# Replacements in a minibinder against a STAS/SEC14 domain-containing protein

The target is a bacterial STAS/SEC14 domain-containing protein.

Target sequence: MTNTTPDQLNDKKTTTTLETDLGTFYITGGILMLEAKEDTFISFKTGLPTLLKLSQIMGTRPVVYISHRINSYSVDPTDYKILEKIPTLKGIAVVNTNPNGIQSAKLEKIFFKKPFKIFTDLEIARKWATTLLES

Starting minibinder: VDYEEQFYQLLAQIARGRVGDFALEILLHVADDPELARGALRAIERVWREHPRIRRKYRRRLRRIRRKIRRALAEAER

Predicted starting complex, target first:
Amino acid sequence: MTNTTPDQLNDKKTTTTLETDLGTFYITGGILMLEAKEDTFISFKTGLPTLLKLSQIMGTRPVVYISHRINSYSVDPTDYKILEKIPTLKGIAVVNTNPNGIQSAKLEKIFFKKPFKIFTDLEIARKWATTLLES
Amino acid sequence: VDYEEQFYQLLAQIARGRVGDFALEILLHVADDPELARGALRAIERVWREHPRIRRKYRRRLRRIRRKIRRALAEAER
Repeated sequence: MTNTTPDQLNDKKTTTTLETDLGTFYITGGILMLEAKEDTFISFKTGLPTLLKLSQIMGTRPVVYISHRINSYSVDPTDYKILEKIPTLKGIAVVNTNPNGIQSAKLEKIFFKKPFKIFTDLEIARKWATTLLES
Repeated sequence: VDYEEQFYQLLAQIARGRVGDFALEILLHVADDPELARGALRAIERVWREHPRIRRKYRRRLRRIRRKIRRALAEAER
């Protein structure tokens, strides 16, 4: 098995995996995708160690956050106003195929004043994120 | 979790230009939790001693953050 090399830039984005208290982050270029653990509550306090670690890894690089919601967990939507103050965060995508989860994400969208979009297909969300990072 | 060390590393990376100064906004939100607040306070004091560039550049903002944190901790003890 070969890992992606620098010479494979056309379809390569080397994905780095980071295990955190919230779940697993998959980092590809400027795309930060979280698959949160079952029954996780995401808030400023519970997410702070992760936010600090991601800040060290990403530095000043523009990023898009993708919440890939494959497990049940909850989010404090009032924390979105902290996230929107981060200038390198260009937007948030939520990927969920559950109709109730999609409705919940629509309510969350109200709390975030930067680009926020809801998808049922992860690859479409990744394409949107790439477009946002290039603008 | 050692919040003092994590906040100190964040502030040190701002001094090195590795992280943008937007990260100072994170510190404005720690005052409501005493554990976070104490960690941030100790980290600011370490940066004040060890990073004169940060002290010169961000003096006003760091003083404001420190005052907010100290006020919140004092109120929690009443």

All structures and binding outcomes here are computed predictions, not laboratory measurements.

## Trial 1: E35D

Is E35D a favourable change for binding the target?

Prediction: Neutral, neither favourable nor harmful. The replacement shortens an acidic side chain in the binder's third helix while keeping its charge. Neither version has a reliable placement on the target, so there are no contacts to compare. The starting design remains the current lead.

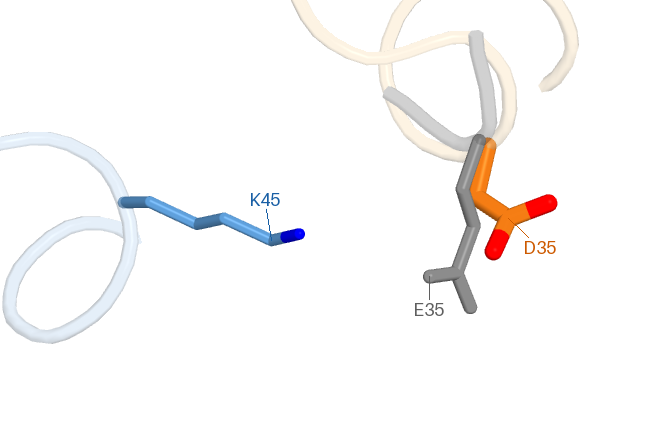
E35D near target Lys45, with the old side chain gray, the new one orange and target residues blue. Here and below, any dashes link polar atoms that lie close in one sampled model; the description keeps to bonds found in a majority of the models.

## Trial 2: Q6N+V19N+F22K

Does Q6N+V19N+F22K impair binding to the target?

Prediction: Yes, binding is impaired. The binder's first helix gets a shorter amide, while loop residue Val19 and second-helix Phe22 give way to polar side chains. Losing hydrophobic surface may matter, but both placements are uncertain and no replacement can be singled out. The set is dropped.

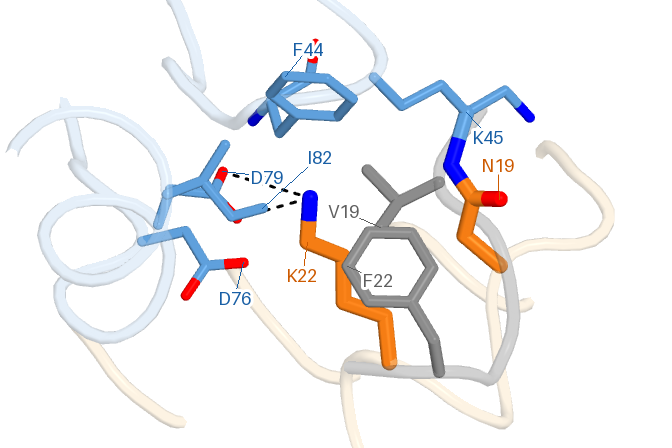
F22K and V19N, with the old binder laid onto the new pose, shown with target Phe44, Lys45, Asp76, Asp79 and Ile82.

## Trial 3: F7R

Does F7R leave the binder binding better or worse than the current lead?

Prediction: Worse. An aromatic ring in the binder's first helix becomes a flexible, positively charged side chain. The model cannot place either design with confidence, so contacts do not explain the decline. Phe7 stays.

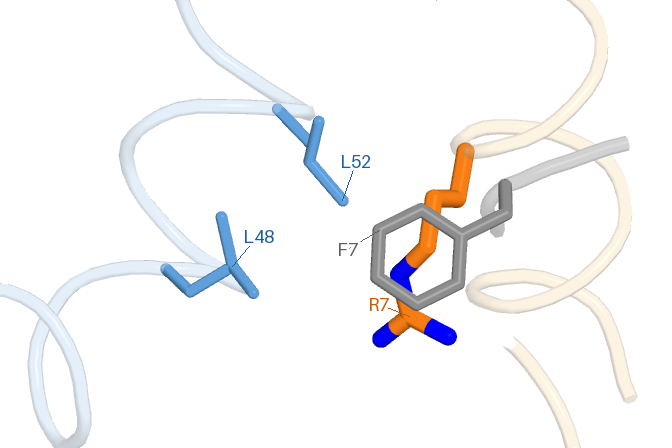
F7R with target Leu48 and Leu52.

## Trial 4: V30A

Is V30A likely to hurt the interaction with the target?

Prediction: No, it should actually help. The binder now takes up a well-defined position, with Ala30 in its second helix just grazing target Phe44. Alanine is smaller than valine and better suited to a helix, so it may relieve crowding or steady the fold. V30A is carried into the current lead.

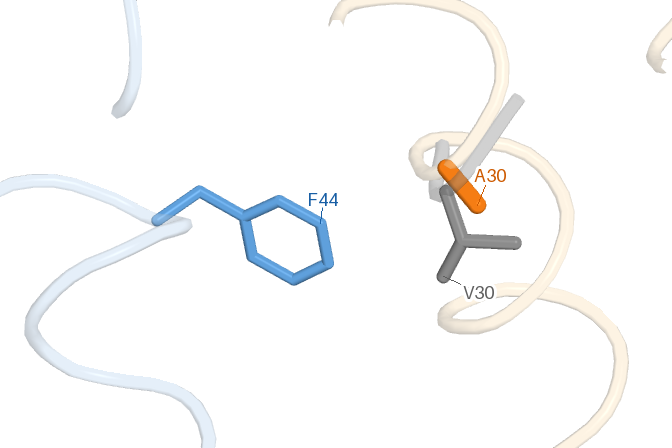
V30A with target Phe44.

## Trial 5: F22W

Would F22W be a favourable change for binding?

Prediction: Yes, strongly favourable. Like the phenylalanine before it, Trp22 in the binder's second helix rests against target loop residues Ile86 and Pro87. Elsewhere, binder Ile26 gains contact with target Ile82, and binder Glu35 with target Lys45. The larger ring plausibly covers the hydrophobic loop more fully and helps seat the rest of the binder. F22W joins the current lead.

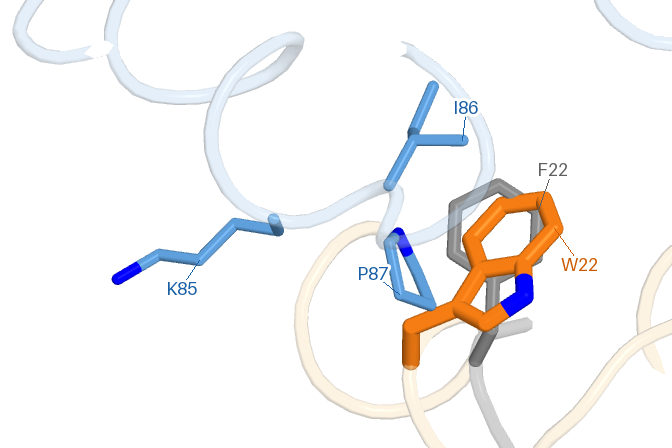
F22W with target Lys85, Ile86 and Pro87.

## Trial 6: F7R+Q13L+R18I

Does F7R+Q13L+R18I impair binding?

Prediction: Yes, binding is severely impaired. In the current lead, binder Phe7 lies against target Phe44 and Leu48, and binder Gln13 meets target Gln56. Binder loop residue Arg18 hydrogen-bonds to the Gln56 backbone and touches target Gly59. After the replacements, no dependable binding position remains.

Arginine is a poor match for a hydrophobic patch, and an isoleucine side chain cannot donate a hydrogen bond. Either could contribute, though this trial cannot divide the blame. The set is discarded.

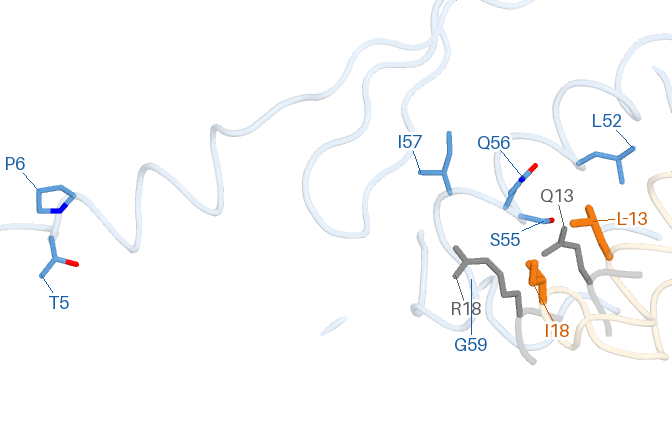
R18I and Q13L with target residues including Leu52, Ser55, Gln56 and Gly59.

## Trial 7: Q6A

With Q6A, does the binder hold the target better or worse than the current lead does?

Prediction: Worse. Gln6 in the binder's first helix spans target Leu48, Pro49 and Leu52, whereas alanine reaches only Leu48. Glutamine has a polar tip, but its carbon stem can cover hydrophobic surface, and losing that coverage probably accounts for the decline. The current lead is unchanged.

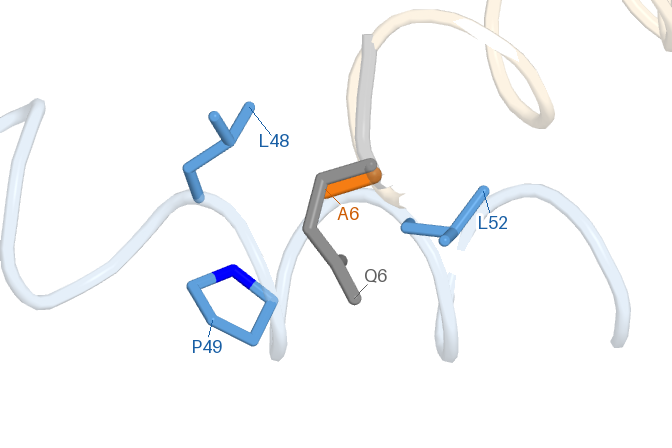
Q6A with target Leu48, Pro49 and Leu52.

## Trial 8: Q6A+Q13L+R18K

Is Q6A+Q13L+R18K likely to hurt the interaction?

Prediction: No, it should help. Binder Ala6 again touches only target Leu48. Leu13, in the same helix, keeps glutamine's contact with target Gln56 and adds Ser55. Binder Lys18 preserves arginine's hydrogen bond to the Gln56 backbone and its contact with target Gly59.

Since Q6A alone is unfavourable, the predicted gain presumably comes from Q13L, R18K or the way the replacements combine. Leucine may fit more snugly against the target helix, but its effect is not isolated. All three enter the current lead.

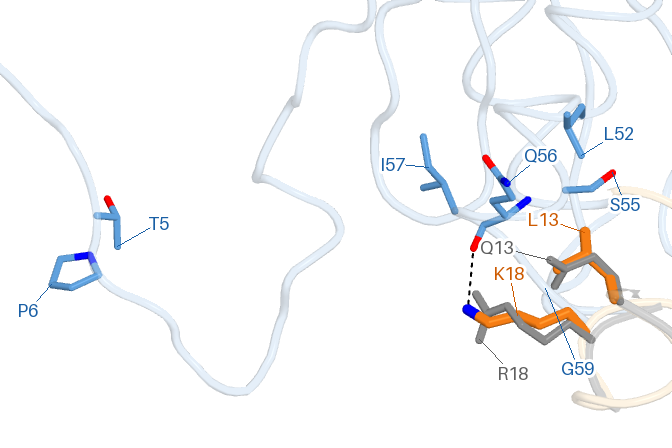
R18K and Q13L with target residues including Leu52, Ser55, Gln56 and Gly59.

## Trial 9: D33L

Is D33L a favourable change for binding the target?

Prediction: No, highly unfavourable. Asp33, in the loop after the binder's second helix, forms a salt bridge with target Lys45. Leucine still touches that lysine but cannot pair with its charge, and binder Glu35 loses its contact with Lys45 as well. This part of the target appears to need an acidic partner, so Asp33 is retained.

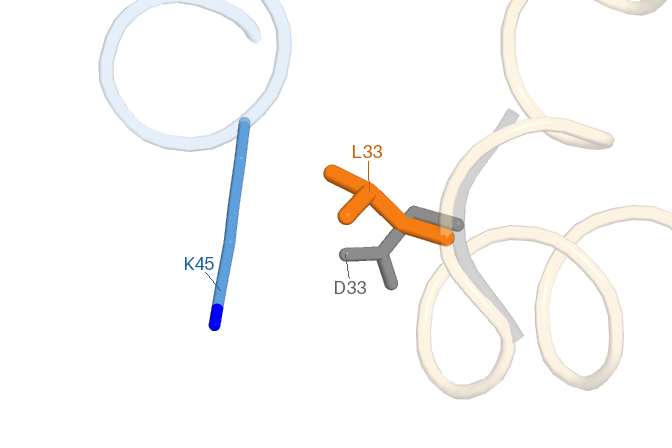
D33L with target Lys45.

## Trial 10: L11A

Does L11A impair this binder's hold on the target?

Prediction: Yes, binding is greatly impaired. Position 11 in the binder's first helix makes no consistent target contact as either leucine or alanine, and neighbouring Leu10 even gains contact with target Leu52. The contacts therefore do not explain the loss. One possibility is that Leu11 supports the binder's own fold, and alanine leaves a cavity. Leu11 stays.

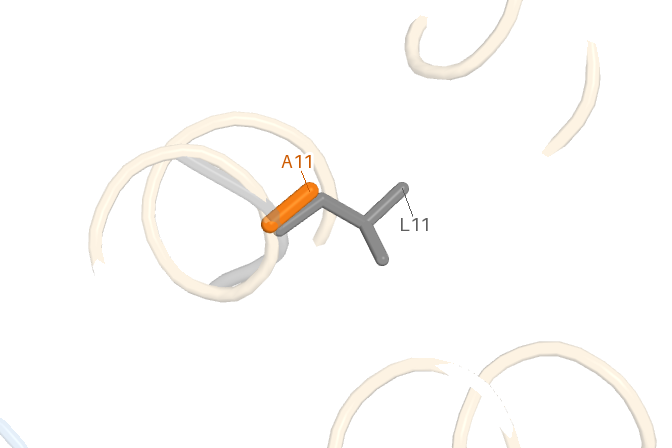
L11A, with no target residue close enough to be drawn.

## Trial 11: E25D

Does E25D leave the binder binding better or worse than the current lead?

Prediction: Neither; binding looks about equal. Both glutamate and aspartate at this position in the binder's second helix lie against target Lys85. The negative charge beside the lysine is preserved, and the small difference in reach seems unimportant. The current lead keeps Glu25.

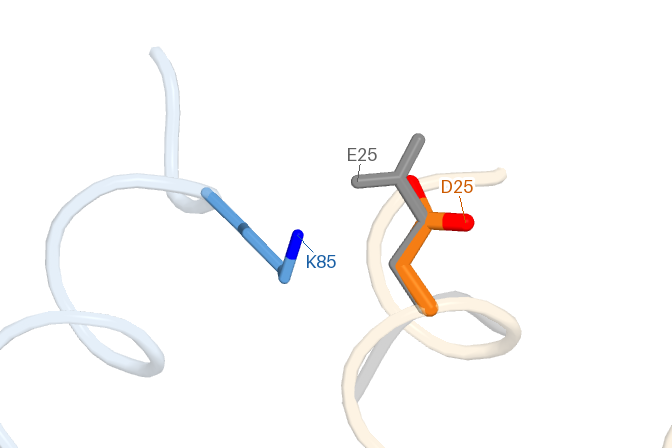
E25D with target Lys85.

## Trial 12: L10E

Is L10E likely to hurt the interaction with the target?

Prediction: Yes, it likely hurts it badly. Leu10 in the binder's first helix only brushes target Leu52 and Ser55. Glutamate presses against Leu52 and hydrogen-bonds to Ser55, while binder Tyr3 gains target Pro49 and binder Trp22 gains Ser55. However, binder Ala6, Phe7 and Gln9 lose their contacts with target Leu48, Phe44 and Leu52, respectively.

A charge in these hydrophobic surroundings may shift the first helix, at a cost the new hydrogen bond does not repay. Leu10 is retained.

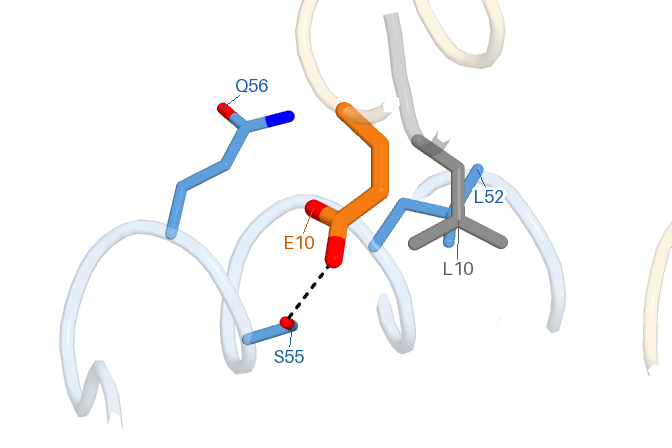
L10E with target Leu52, Ser55 and Gln56.

## Trial 13: I69L

Would I69L be favourable for binding?

Prediction: Neutral, with no clear benefit or harm. Position 69 belongs to the binder's fourth helix, and neither residue engages the target in a sustained way. Exchanging hydrophobic side chains of equal size probably disturbs little here. Ile69 stays in the current lead.

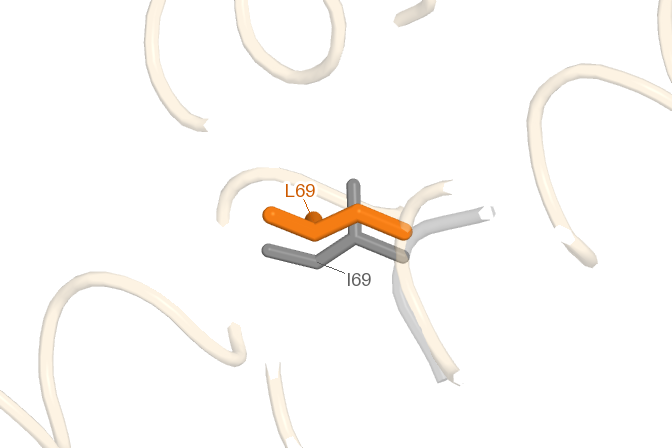
I69L, with no target residue near enough to show.

## Trial 14: I26M

Does I26M impair binding to the target?

Prediction: No; binding is left about intact. Ile26 in the binder's second helix nestles against target Phe44 and Ile82. The longer methionine keeps both and also reaches target Leu51. Meanwhile, binder His29 loses target Lys81, and binder Glu35 loses target Lys45. The gain and losses may offset each other, and the replacement is not carried forward.

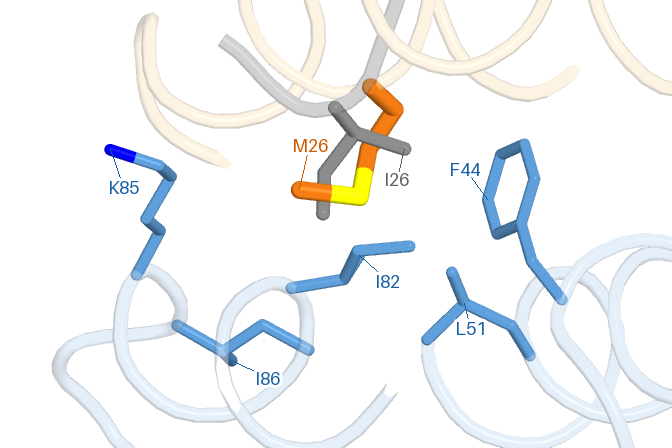
I26M with target Phe44, Leu51, Ile82, Lys85 and Ile86.

## Trial 15: Y3K+L10F+K18E

Does Y3K+L10F+K18E bind better or worse than the current lead?

Prediction: Much worse. Beforehand, binder Tyr3 in the first helix leans on target Lys45, binder Leu10 skims target Leu52 and Ser55, and binder Lys18 hydrogen-bonds to the target Gln56 backbone. Afterwards, the model finds no trustworthy arrangement of the complex.

Lys3 could repel target Lys45, Phe10 could crowd the interface, and Glu18 cannot normally donate a side-chain hydrogen bond. These possibilities are not separated, and the set is dropped.

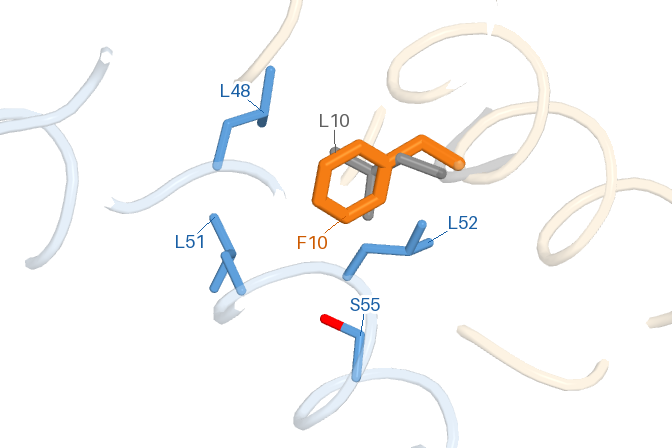
L10F with target Leu48, Leu51, Leu52 and Ser55.

## Trial 16: A30G

Is A30G likely to hurt the interaction?

Prediction: No, the interaction probably stays the same. Glycine gives up binder Ala30's faint contact with target Phe44. Binder Leu10 settles against target Leu52, and binder His29 now touches and hydrogen-bonds to target Asp79. Together with V30A, this suggests that being small matters more at position 30 than touching the target. The current lead keeps Ala30.

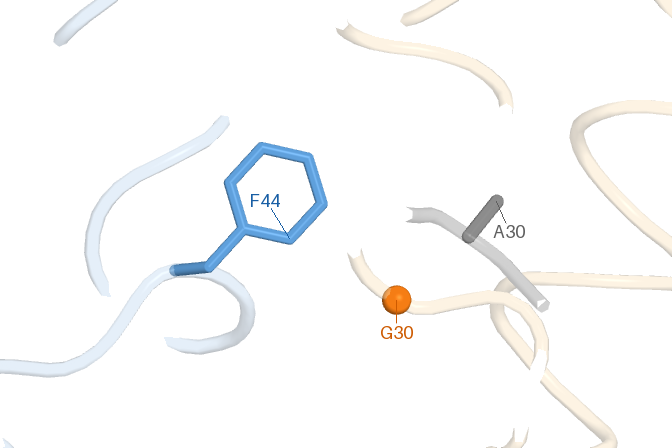
A30G with target Phe44.

## Trial 17: L13I+A30M+D33H

Is L13I+A30M+D33H a favourable change for binding?

Prediction: No, very unfavourable. The current lead has binder Leu13 against target Ser55 and Gln56, binder Ala30 close to target Phe44, and binder Asp33 paired with target Lys45. The variant can no longer be placed reliably.

Added bulk at position 30 and loss of the acid at 33 both echo earlier results, while isoleucine's branching near the backbone may fit differently at 13. No single cause is established, and none of these replacements is kept.

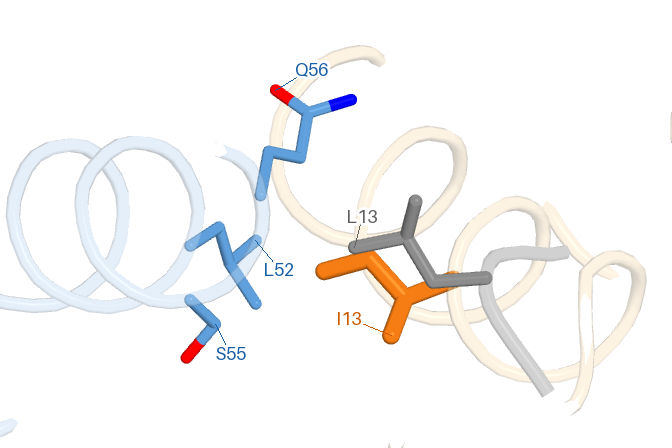
L13I with target Leu52, Ser55 and Gln56.

## The final design

The best design overall comes from trial 8 and carries Q6A+Q13L+R18K+F22W+V30A. It is predicted to bind far better than the starting design, with a confidently modelled interface.

Final sequence: VDYEEAFYQLLALIARGKVGDWALEILLHAADDPELARGALRAIERVWREHPRIRRKYRRRLRRIRRKIRRALAEAER

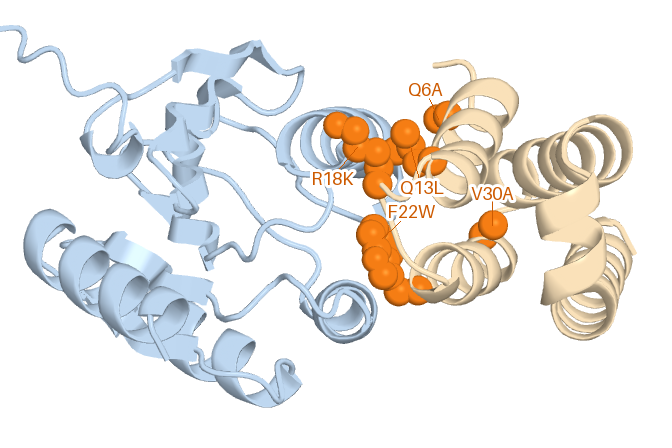
The whole final complex, with the target pale blue, the binder pale orange and side chains that differ from the start as orange spheres.

## What this target wants from a binder

The predictions favour hydrophobic coverage of the target's helical surface. Binder Phe7 covers target Phe44 and Leu48, while binder Ile26, His29 and Leu36 also gather around Phe44. Methionine serves about as well as isoleucine at binder position 26. The largest predicted gain comes from a large aromatic residue, binder Trp22, against target Ile86 and Pro87. Binder Leu13 meets target Ser55 and Gln56, although its individual benefit is unresolved.

Around this patch, the predictions favour complementary polar groups. Binder Asp33 and Glu35 form salt bridges with target Lys45, and either acid at binder position 25 suits target Lys85. Lysine or arginine at binder position 18 supplies a hydrogen bond to the target Gln56 backbone.

The predictions also favour alanine or glycine at binder position 30, and leucine at 10 and 11, even though these residues make little or no direct contact. They argue against arginine at 7, glutamate at 10, alanine at 11, removing the acid at 33, and trimming Gln6 to alanine on its own.